The target was a DUF4259 domain-containing protein from unclassified Bacteroidota.

Target sequence: MTNSTFSNFESETTATFTEDLIVNGYGLIAIALETIIDDAENADIISCEEALLSSEIIAAATGNPAHDFPGDLLEWMHTHIPQGSAEHANLLEMREKAADAIDNIVTNSELRELWEDTNSFSEWFDAQVALQKRILE

Starting nanobody (VHH), numbered sequentially along the chain: QVQLQESGGGLVQPGGSLRLSCAASGDISSIIAMGWYRQSPGKQRELVATITSGGTTFHVYSVKGRFTISRENAKNAWYLQMNSLKPEDTGVYYCHAVLRGYPGSWGQGTQVTVSS

Co-folded model of the target and the binder:
Amino acid sequence: MTNSTFSNFESETTATFTEDLIVNGYGLIAIALETIIDDAENADIISCEEALLSSEIIAAATGNPAHDFPGDLLEWMHTHIPQGSAEHANLLEMREKAADAIDNIVTNSELRELWEDTNSFSEWFDAQVALQKRILE
Amino acid sequence: QVQLQESGGGLVQPGGSLRLSCAASGDISSIIAMGWYRQSPGKQRELVATITSGGTTFHVYSVKGRFTISRENAKNAWYLQMNSLKPEDTGVYYCHAVLRGYPGSWGQGTQVTVSS
């Protein structure tokens, strides 16, 4: 039994996306969410995972980070998205897109199909519902 | 690979307008999104706006209502319409193509100067 449904940070996508954010900046968060808003049903698994990781960063920006939020992402946020900055405010503006992206992923996506075939589907699903609540509250 | 070329920059008075263009060549089909960024002297490059291939956009708060990102699929071109320009909009503007399998490709930049 895998425990990856409790953490959006366990996939190889986490390391790759973190490196891309450090190099190219937080505009990738907007693009990750927009890609899912365009068409979650046909988005690949990596795009879905990037949108969920982006949503975790937005939850952290609202003050509600996951308990296992990676330290290197936290350092990046402190440096590039400090509280009170325009960058931080721009992330908060993305909260509704993040909530919508999460809804689309859990409702009908290749990532949902992947998890439906496992004994961990309920844990994965509940984690995304909890993530959405952390973003909106 | 994708090559990007920005154009349309220049000197303009406060309140004026400019339209920036980003022309793409090379492996156009690999582009999934385009962003406009700007860099003022002594500052880090900052996000201005994004658009996906599906047409969904985001504009940062400081430009919302004044700038509009768009694209023209027939010409493989993306645009940033900049209205009501302010001195704080001064900087070098870059387009950034997001490709399958990050990272993407950057243009060389075009200077925008807003000054009396």
């Amino acid at each position: 039994m895998t425990n990856s449904t409790f953490s959006n940070f366990e996939s190889e996508t986490t390391a790759t996306f973190t490196e891309d954010l450090i190099v190219n900046g937080y505009g990738l968060i907007a693009i990750a969410l927009e890609t899912i808003i365009d068409d979650a049903e046909n988005a690949d698994i990596i795009s879905c995972e990037e949108a969920l990781l982006s949503s975790e960063i937005i939850a952290a920006a609202t003050g509600n980070p996951a308990h296992d939020f990676p330290g290197d992402l936290l350092e990046w946020m402190h440096t590039h998205i400090p509280q009170g900055s325009a960058e931080h405010a721009n992330l908060l503006e993305m909260r509704e897109k993040a909530a919508d992206a999460i809804d689309n992923i859990v409702t009908n996506s290749e990532l949902r199909e992947l998890w439906e075939d496992t004994n961990s589907f309920s844990e994965w699903f509940d984690a995304q519902v909890a993530l959405q609540k952390r973003i909106l509250e | 690979q994708v090559q990007l070329q920005e154009s349309g920059g220049g000197l303009v008075q406060p309140g004026g307008s400019l339209r920036l263009s980003c022309a793409a060549s090379g492996d156009i089909s690999s582009i999934i999104a385009m962003g406009w960024y700007r860099q003022s002297p002594g500052k880090q490059r900052e996000l201005v706006a994004t658009i996906t291939s599906g047409g969904t956009t985001f504009h940062v708060y400081s430009v919302k209502g004044r700038f509009t990102i768009s694209r023209e699929n027939a010409k493989n071109a993306w645009y940033l319409q900049m209205n009501s320009l302010k001195p704080e909009d001064t900087g070098v503007y870059y387009c950034h193509a997001v490709l399958r399998g990050y990272p993407g490709s950057w243009g060389q930049g075009t200077q925008v100067t807003v000054s009396s």

All structures and binding effects described here were predicted by computation, and none was measured.

The first step, F58Q in CDR2, sharply decreased predicted affinity. The binder's Phe58 had rested against target Ala30 and Met94 and formed a backbone hydrogen bond to target Glu34. With glutamine there, the nanobody could not be placed reliably on the target. A flexible, polar amide was probably a poor replacement for an aromatic ring on this nonpolar patch. The starting design remained the template, the best design so far and the basis for the next step.

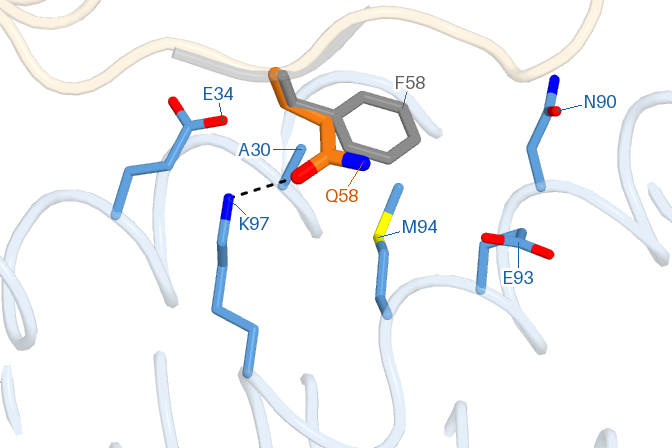
F58Q near target Ala30, Glu34 and Met94, with the old side chain in gray, the new one in orange and target residues in blue. Each close-up shows one of several predicted models, with close polar atoms joined by dashes; the text follows the consensus of the predictions, so the two can differ.

G54Y, also in CDR2, caused a large decrease in predicted affinity. Gly54 had only grazed target Asp38, and the variant gave no dependable model of the complex. The loop may have lacked room for a ring, or needed a backbone shape that glycine adopts most easily.

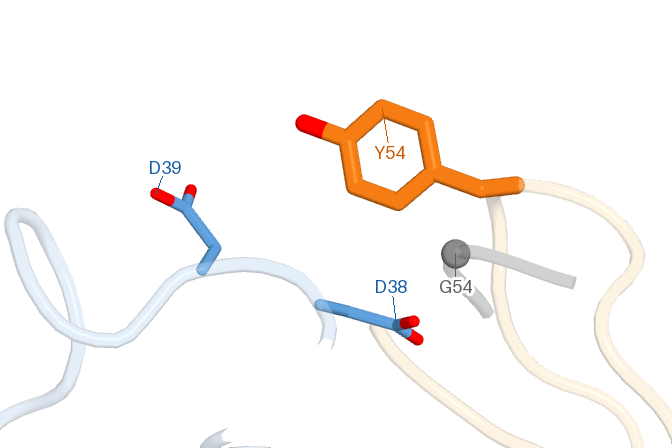
G54Y beside target Asp38 and Asp39.

When G54E and T56Y in CDR2 were combined with P103H in CDR3, predicted affinity fell steeply. The binder's Thr56 had lain against target Glu34 and hydrogen-bonded to target Asp38, while its Pro103 had no steady contact. The variant's binding mode was uncertain. Placing a glutamate near Asp38 and losing the small threonine could both have hurt, but their effects were not separable.

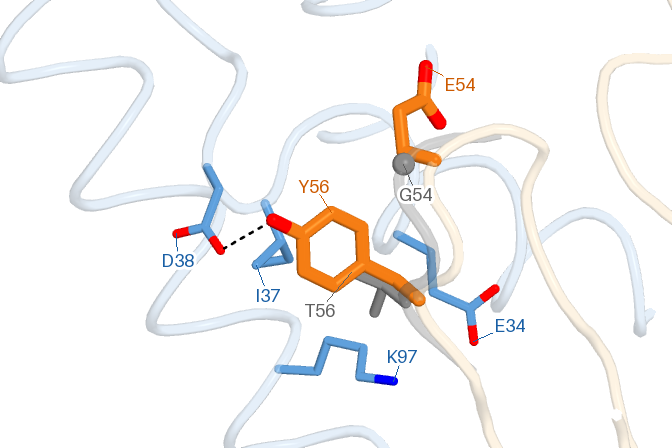
T56Y and G54E with target Glu34, Ile37, Asp38 and Lys97.

The CDR3 substitution G101R increased predicted affinity and was carried into the template. Neither glycine nor arginine held a steady contact with the target at this stage, but the neighboring binder residue Arg100 gained a salt bridge to target Asp44. The benefit may therefore have been indirect, arising from a less flexible loop or from added positive charge near an acidic target.

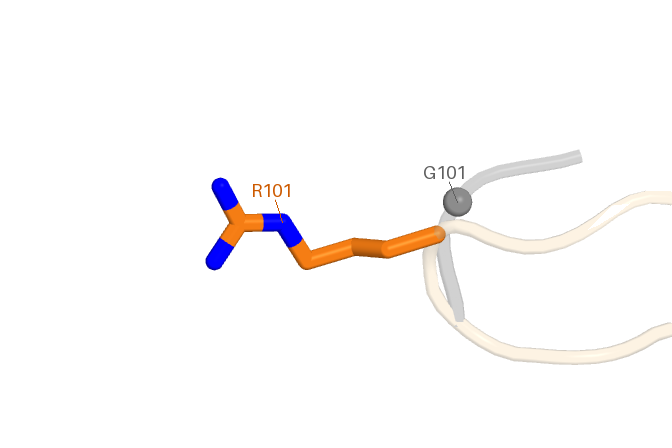
G101R, with no target residue close enough to be drawn.

Predicted affinity dropped markedly with T50K in CDR2. Thr50 had touched target Ile31 and hydrogen-bonded to target Glu34. Although lysine could in principle pair with that glutamate, no convincing complex emerged. Its long, charged side chain was probably hard to accommodate beside the nonpolar Ile31.

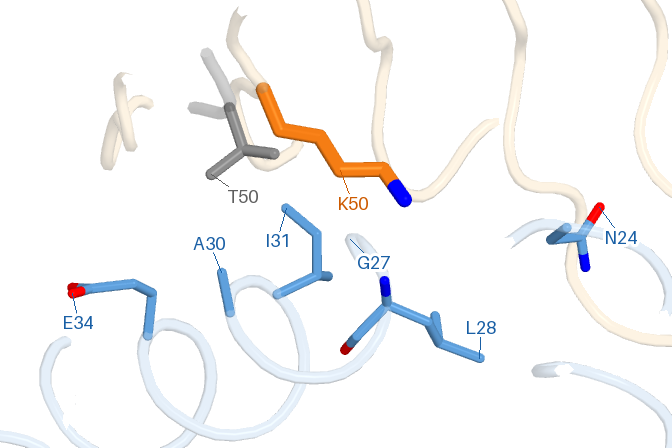
T50K among target Gly27, Ala30, Ile31 and Glu34.

T57K, further along CDR2, greatly decreased predicted affinity. Thr57 had formed a backbone hydrogen bond to target Lys97, and the variant could not be positioned with confidence. Repulsion between the two lysines was possible, but a backbone contact alone did not explain why the side chain mattered so much.

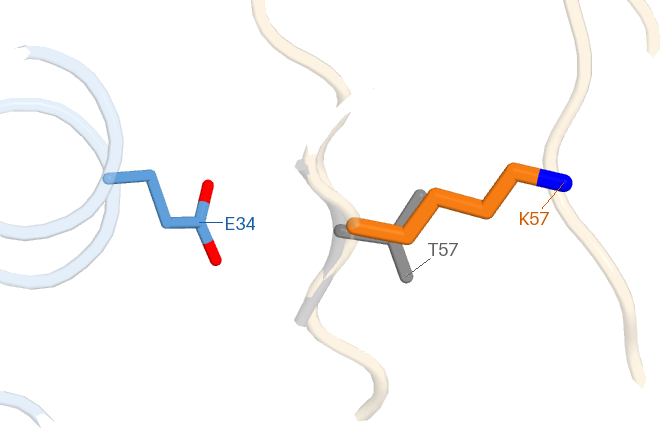
T57K shown with target Glu34.

The next step joined I51N and T57F in CDR2 with H96E in CDR3, and predicted affinity fell far below that of the template. Binder residues Ile51, Thr57 and His96 had respectively brushed target Glu34, bonded through the backbone to target Lys97 and leaned on target Asn24. No reliable complex was obtained. Making the largely inward-facing position 51 polar could have disturbed the loop, though any of the three substitutions might have been responsible.

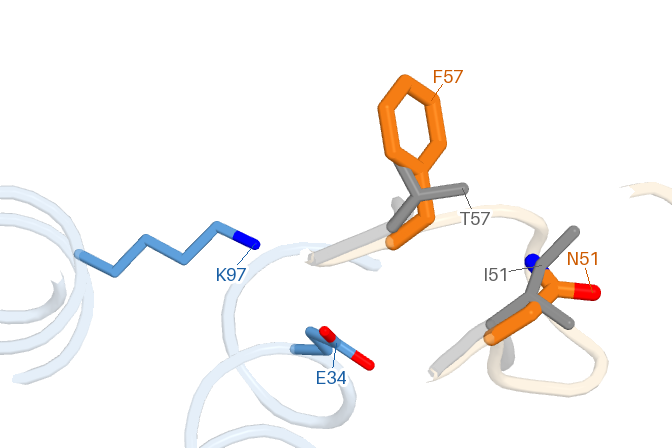
T57F and I51N with target Glu34 and Lys97.

T56I in CDR2 produced a large decrease in predicted affinity. Isoleucine still lay against target Glu34 and Asp38, but it had no hydroxyl to keep threonine's hydrogen bond to Asp38. The binder's Thr52 also lost its bond to that aspartate, and its Val98 lost contact with target Leu28. Nonpolar contact apparently could not replace hydrogen bonding at this acidic site.

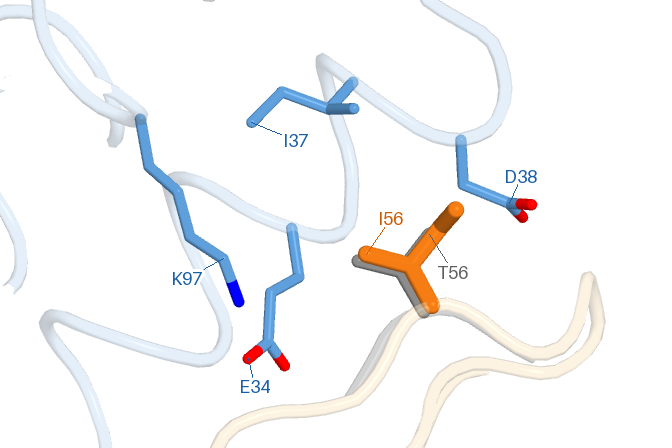
T56I next to target Glu34, Ile37, Asp38 and Lys97.

Together, I32L in CDR1, T52S in CDR2 and Y102R in CDR3 increased predicted affinity, and all three entered the template. Ser52 kept threonine's contact with target Glu34 and hydrogen bond to target Asp38, and added a backbone hydrogen bond to Glu34. Position 32 still had no steady contact, while Arg102 just reached target Asn24.

Elsewhere, the binder's Thr56 gained a backbone hydrogen bond to Asp38, and its Phe58 extended onto target Glu93 and Lys97. A like-charge approach between binder Glu46 and target Glu87 disappeared, as did the salt bridge from binder Arg100 to target Asp44. The smaller serine may have let CDR2 settle closer, but no variant isolated its contribution.

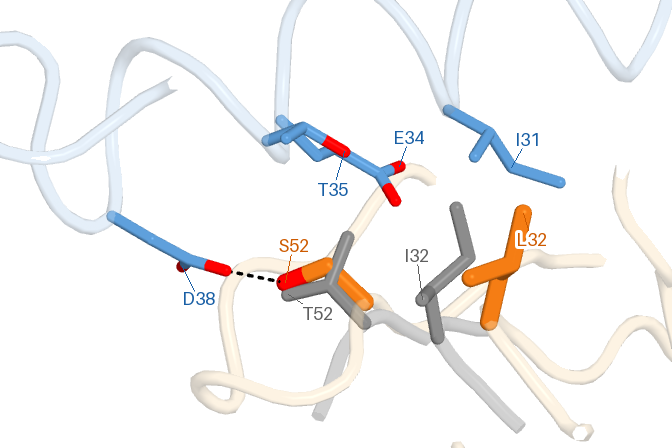
T52S and I32L with target Ile31, Glu34, Thr35 and Asp38.

T50I and G55D in CDR2, made with P103R in CDR3, left predicted affinity essentially unchanged, and the template was retained. Ile50 gave up the hydrogen bond to target Glu34 but stayed on target Ile31 and reached target Gly27. Asp55 lost glycine's faint contact with target Asp38, and Arg103 only skimmed target Val23 and Asn24, whereas proline had sat against Val23. The nanobody shifted, bringing its Ser52 onto Ile31, its Ala33 off that residue and its Lys64 near the like-charged target Lys97. Gains and losses may have cancelled, and the hydrogen bond at position 50 seemed dispensable in this setting.

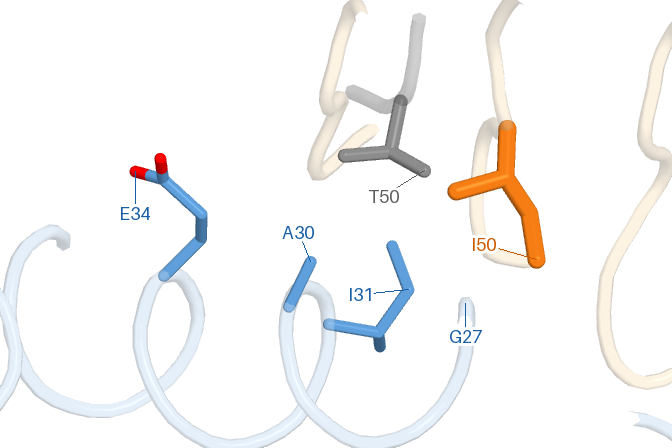
T50I among target Gly27, Ala30, Ile31 and Glu34.

With F58I in CDR2, predicted affinity decreased drastically. In this template, Phe58 spanned target Ala30, Asn90, Glu93, Met94 and Lys97, and the isoleucine variant had no well-defined binding mode. Taken with F58Q, this suggested that hydrophobicity alone was insufficient and that the broad, flat ring was needed to bridge the target helices.

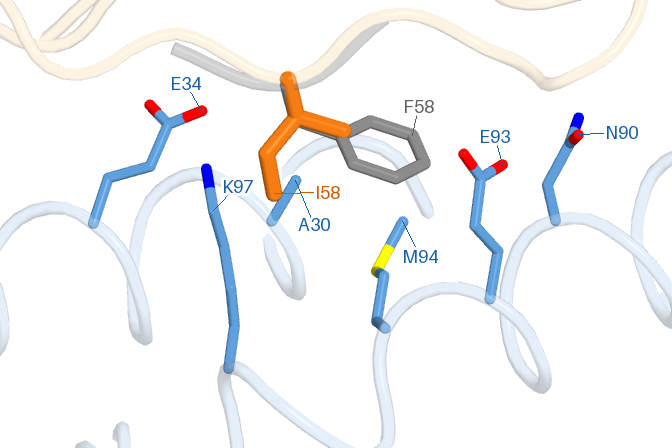
F58I facing target Ala30, Asn90, Glu93, Met94 and Lys97.

T57H in CDR2 decreased predicted affinity. Histidine preserved the backbone hydrogen bond to target Lys97, so the contacts did not account for the loss. As lysine had also fared poorly here, the β-branched threonine may have helped hold the backbone in an extended shape next to the binder's Phe58.

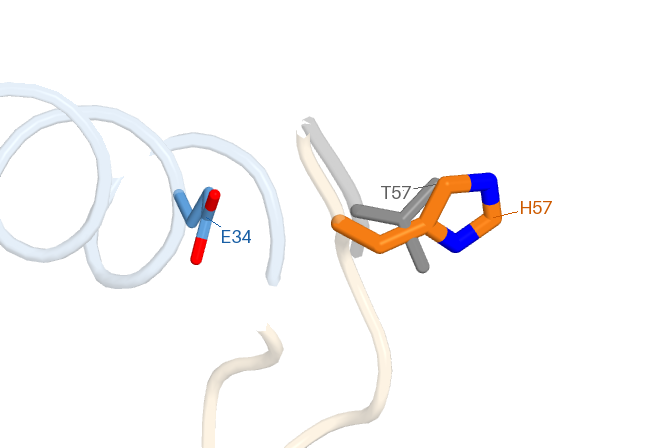
T57H shown with target Glu34.

A steep decrease in predicted affinity followed the combination of G54A and F58Q in CDR2 with R101M in CDR3. The binder's Gly54 had by now acquired a backbone hydrogen bond to target Asp38, and its Arg101 lightly touched target Asp20. The variant yielded no trustworthy complex. F58Q had been damaging alone and could have sufficed here, so little could be concluded about the other two substitutions.

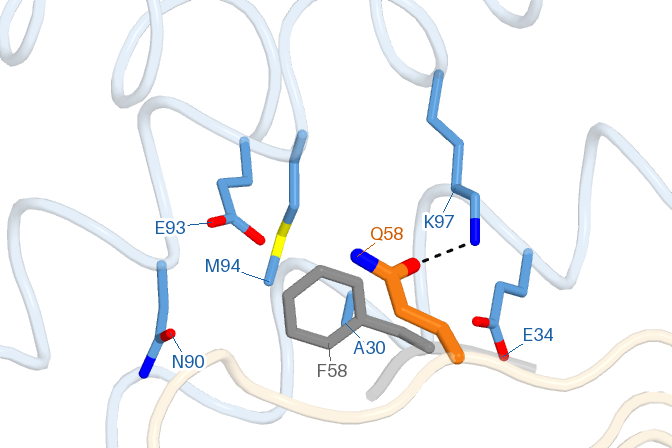
F58Q with target Ala30, Glu34, Met94 and Lys97.

A33G in CDR1 increased predicted affinity, and the variant became the template. Removing the methyl group reduced this position's contact with target Ile31 to a light touch. Meanwhile, binder Thr50 gained contact with target Ala30, and target Asn24 gained both a contact with binder Val98 and a backbone hydrogen bond from binder Leu99. The binder's Leu47 lost target Gly27, and its Phe58 and Tyr61 lost target Asn90. The extra room or flexibility may have allowed CDR3 to lie closer to the target helix, outweighing those losses.

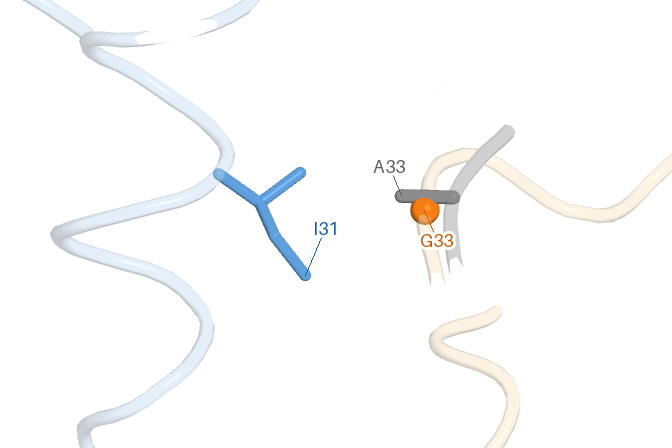
A33G beside target Ile31.

Combining T50K and S52E in CDR2 with V98Y in CDR3 decreased predicted affinity severely. In the template, Thr50 and Ser52 had hydrogen-bonded to target Glu34 and Asp38 respectively, and Val98 had sat against target Asn24 and Ile31. The variant could not be modelled with confidence on the target. All three substitutions added bulk along the helix, and Glu52 would have faced acidic residues, although T50K alone had already caused a large loss.

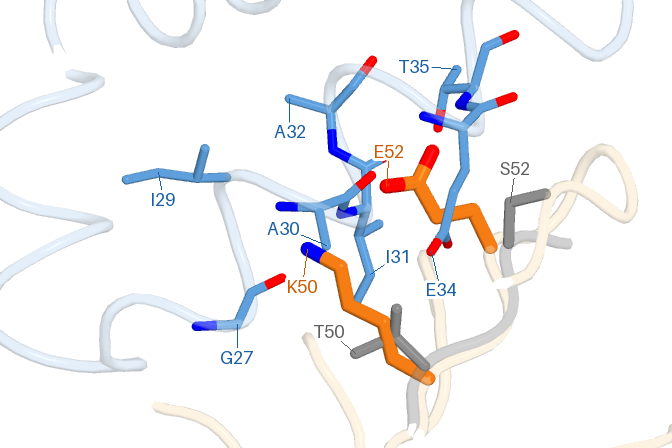
S52E and T50K, with the variant laid onto the earlier design's pose, near target Ala30, Ile31, Glu34 and Thr35.

For M34L in CDR1, T56R in CDR2 and V98I in CDR3, made together, predicted affinity was far lower. Binder Leu34, like the methionine before it, only grazed target Ile31, and Ile98 kept target Asn24 while trading Ile31 for target Leu28. Arg56 lay along target Glu34, Ile37 and Asp38 but lost threonine's side-chain and backbone hydrogen bonds to Asp38. The resemblance to T56I made this a plausible cause despite arginine's complementary charge, though the step did not isolate it.

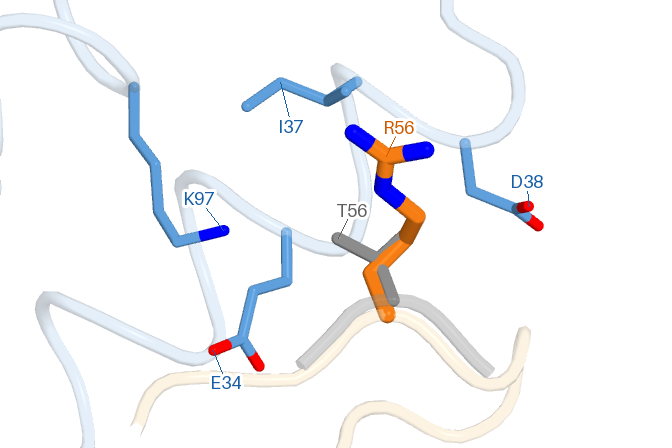
T56R next to target Glu34, Ile37, Asp38 and Lys97.

S52H in CDR2 strongly decreased predicted affinity. Histidine hydrogen-bonded to target Thr35 and Asp38, and new bonds appeared from binder Tyr37 to the backbone of target Gly27 and from binder His96 to target Asn24. However, the backbone bonds from binder position 52 to target Glu34 and from binder Gly54 to Asp38 were lost. Binder Thr56 also left target Ile37, and binder Val98 left Asn24. The ring probably disrupted the close fit of CDR2 in a way that new hydrogen bonds could not offset.

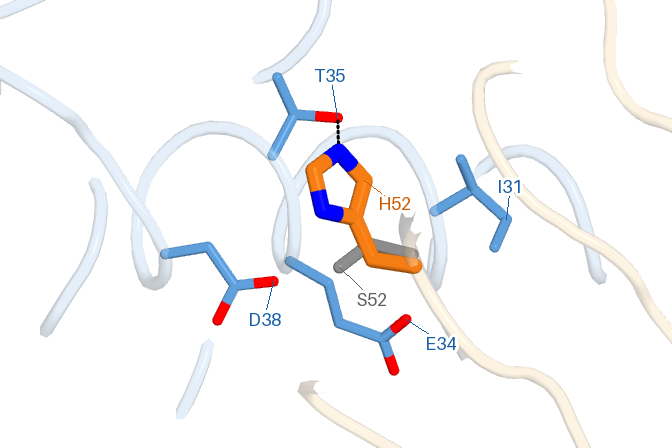
S52H among target Ile31, Glu34, Thr35 and Asp38.

Predicted affinity decreased with A97P in CDR3. Alanine had only brushed target Asn24, and proline made no steady contact. The neighboring binder residues His96, Val98 and Leu99 all lost their hold on Asn24, while binder Phe58 and Tyr61 regained target Asn90. Proline's constrained backbone likely reshaped the base of CDR3, reversing part of the rearrangement seen with A33G.

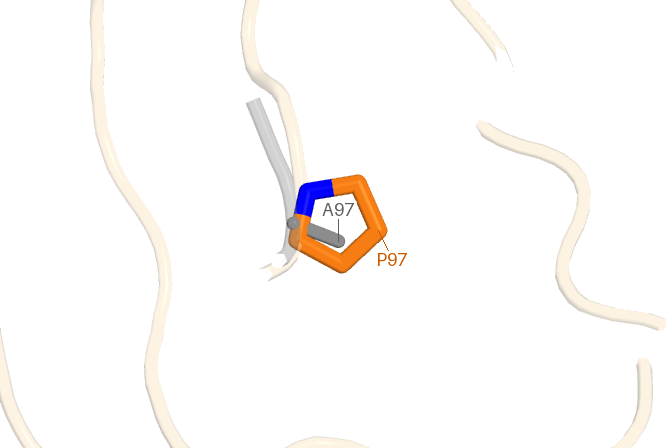
A97P, with no target residue near enough to be drawn.

The best design overall carried I32L, A33G, T52S, G101R and Y102R. Its predicted affinity was far higher than that of the starting nanobody, and its interface was modelled with confidence.

Final sequence: QVQLQESGGGLVQPGGSLRLSCAASGDISSILGMGWYRQSPGKQRELVATISSGGTTFHVYSVKGRFTISRENAKNAWYLQMNSLKPEDTGVYYCHAVLRRRPGSWGQGTQVTVSS

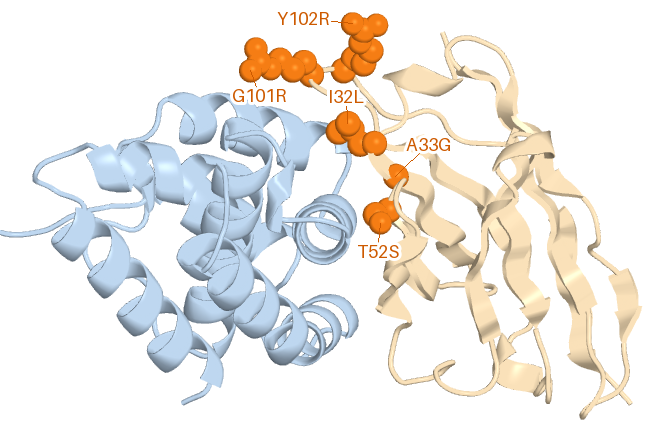
The whole final complex, with the target in pale blue, the binder in pale orange and side chains that differ from the start as orange spheres.

Overall, the predictions favored a binder with a compact CDR2 fitted closely against the target helix bearing Ile31, Glu34 and Asp38. The preferred residues were small and hydroxyl-bearing, with Ser52 and Thr56 hydrogen-bonding to Asp38, and Gly54 in the turn between them. Binder position 50 accepted threonine or, in one combination, isoleucine. Threonine was favored at position 57, and the aromatic Phe58 covered target Ala30, Glu93, Met94 and Lys97. Glycine was preferred to alanine at binder position 33, and framework residues Leu47 and Val60 rested on target Tyr26 and Asn90.

The favored CDR3 gathered around target Asn24, touching it with His96 and Val98 and forming backbone hydrogen bonds through Leu99, Arg102 and Gly104, while its Pro103 lay on target Val23. Positive charge appeared to suit this loop: in the final model, binder Arg100 formed a salt bridge with target Glu50, and binder Arg101 contacted target Thr16 and Asp20. The predictions disfavored lysine at binder positions 50 and 57, bulky residues at 52 and 54, loss of the hydrogen bonding at 56, removal of the ring at 58 and proline at 97.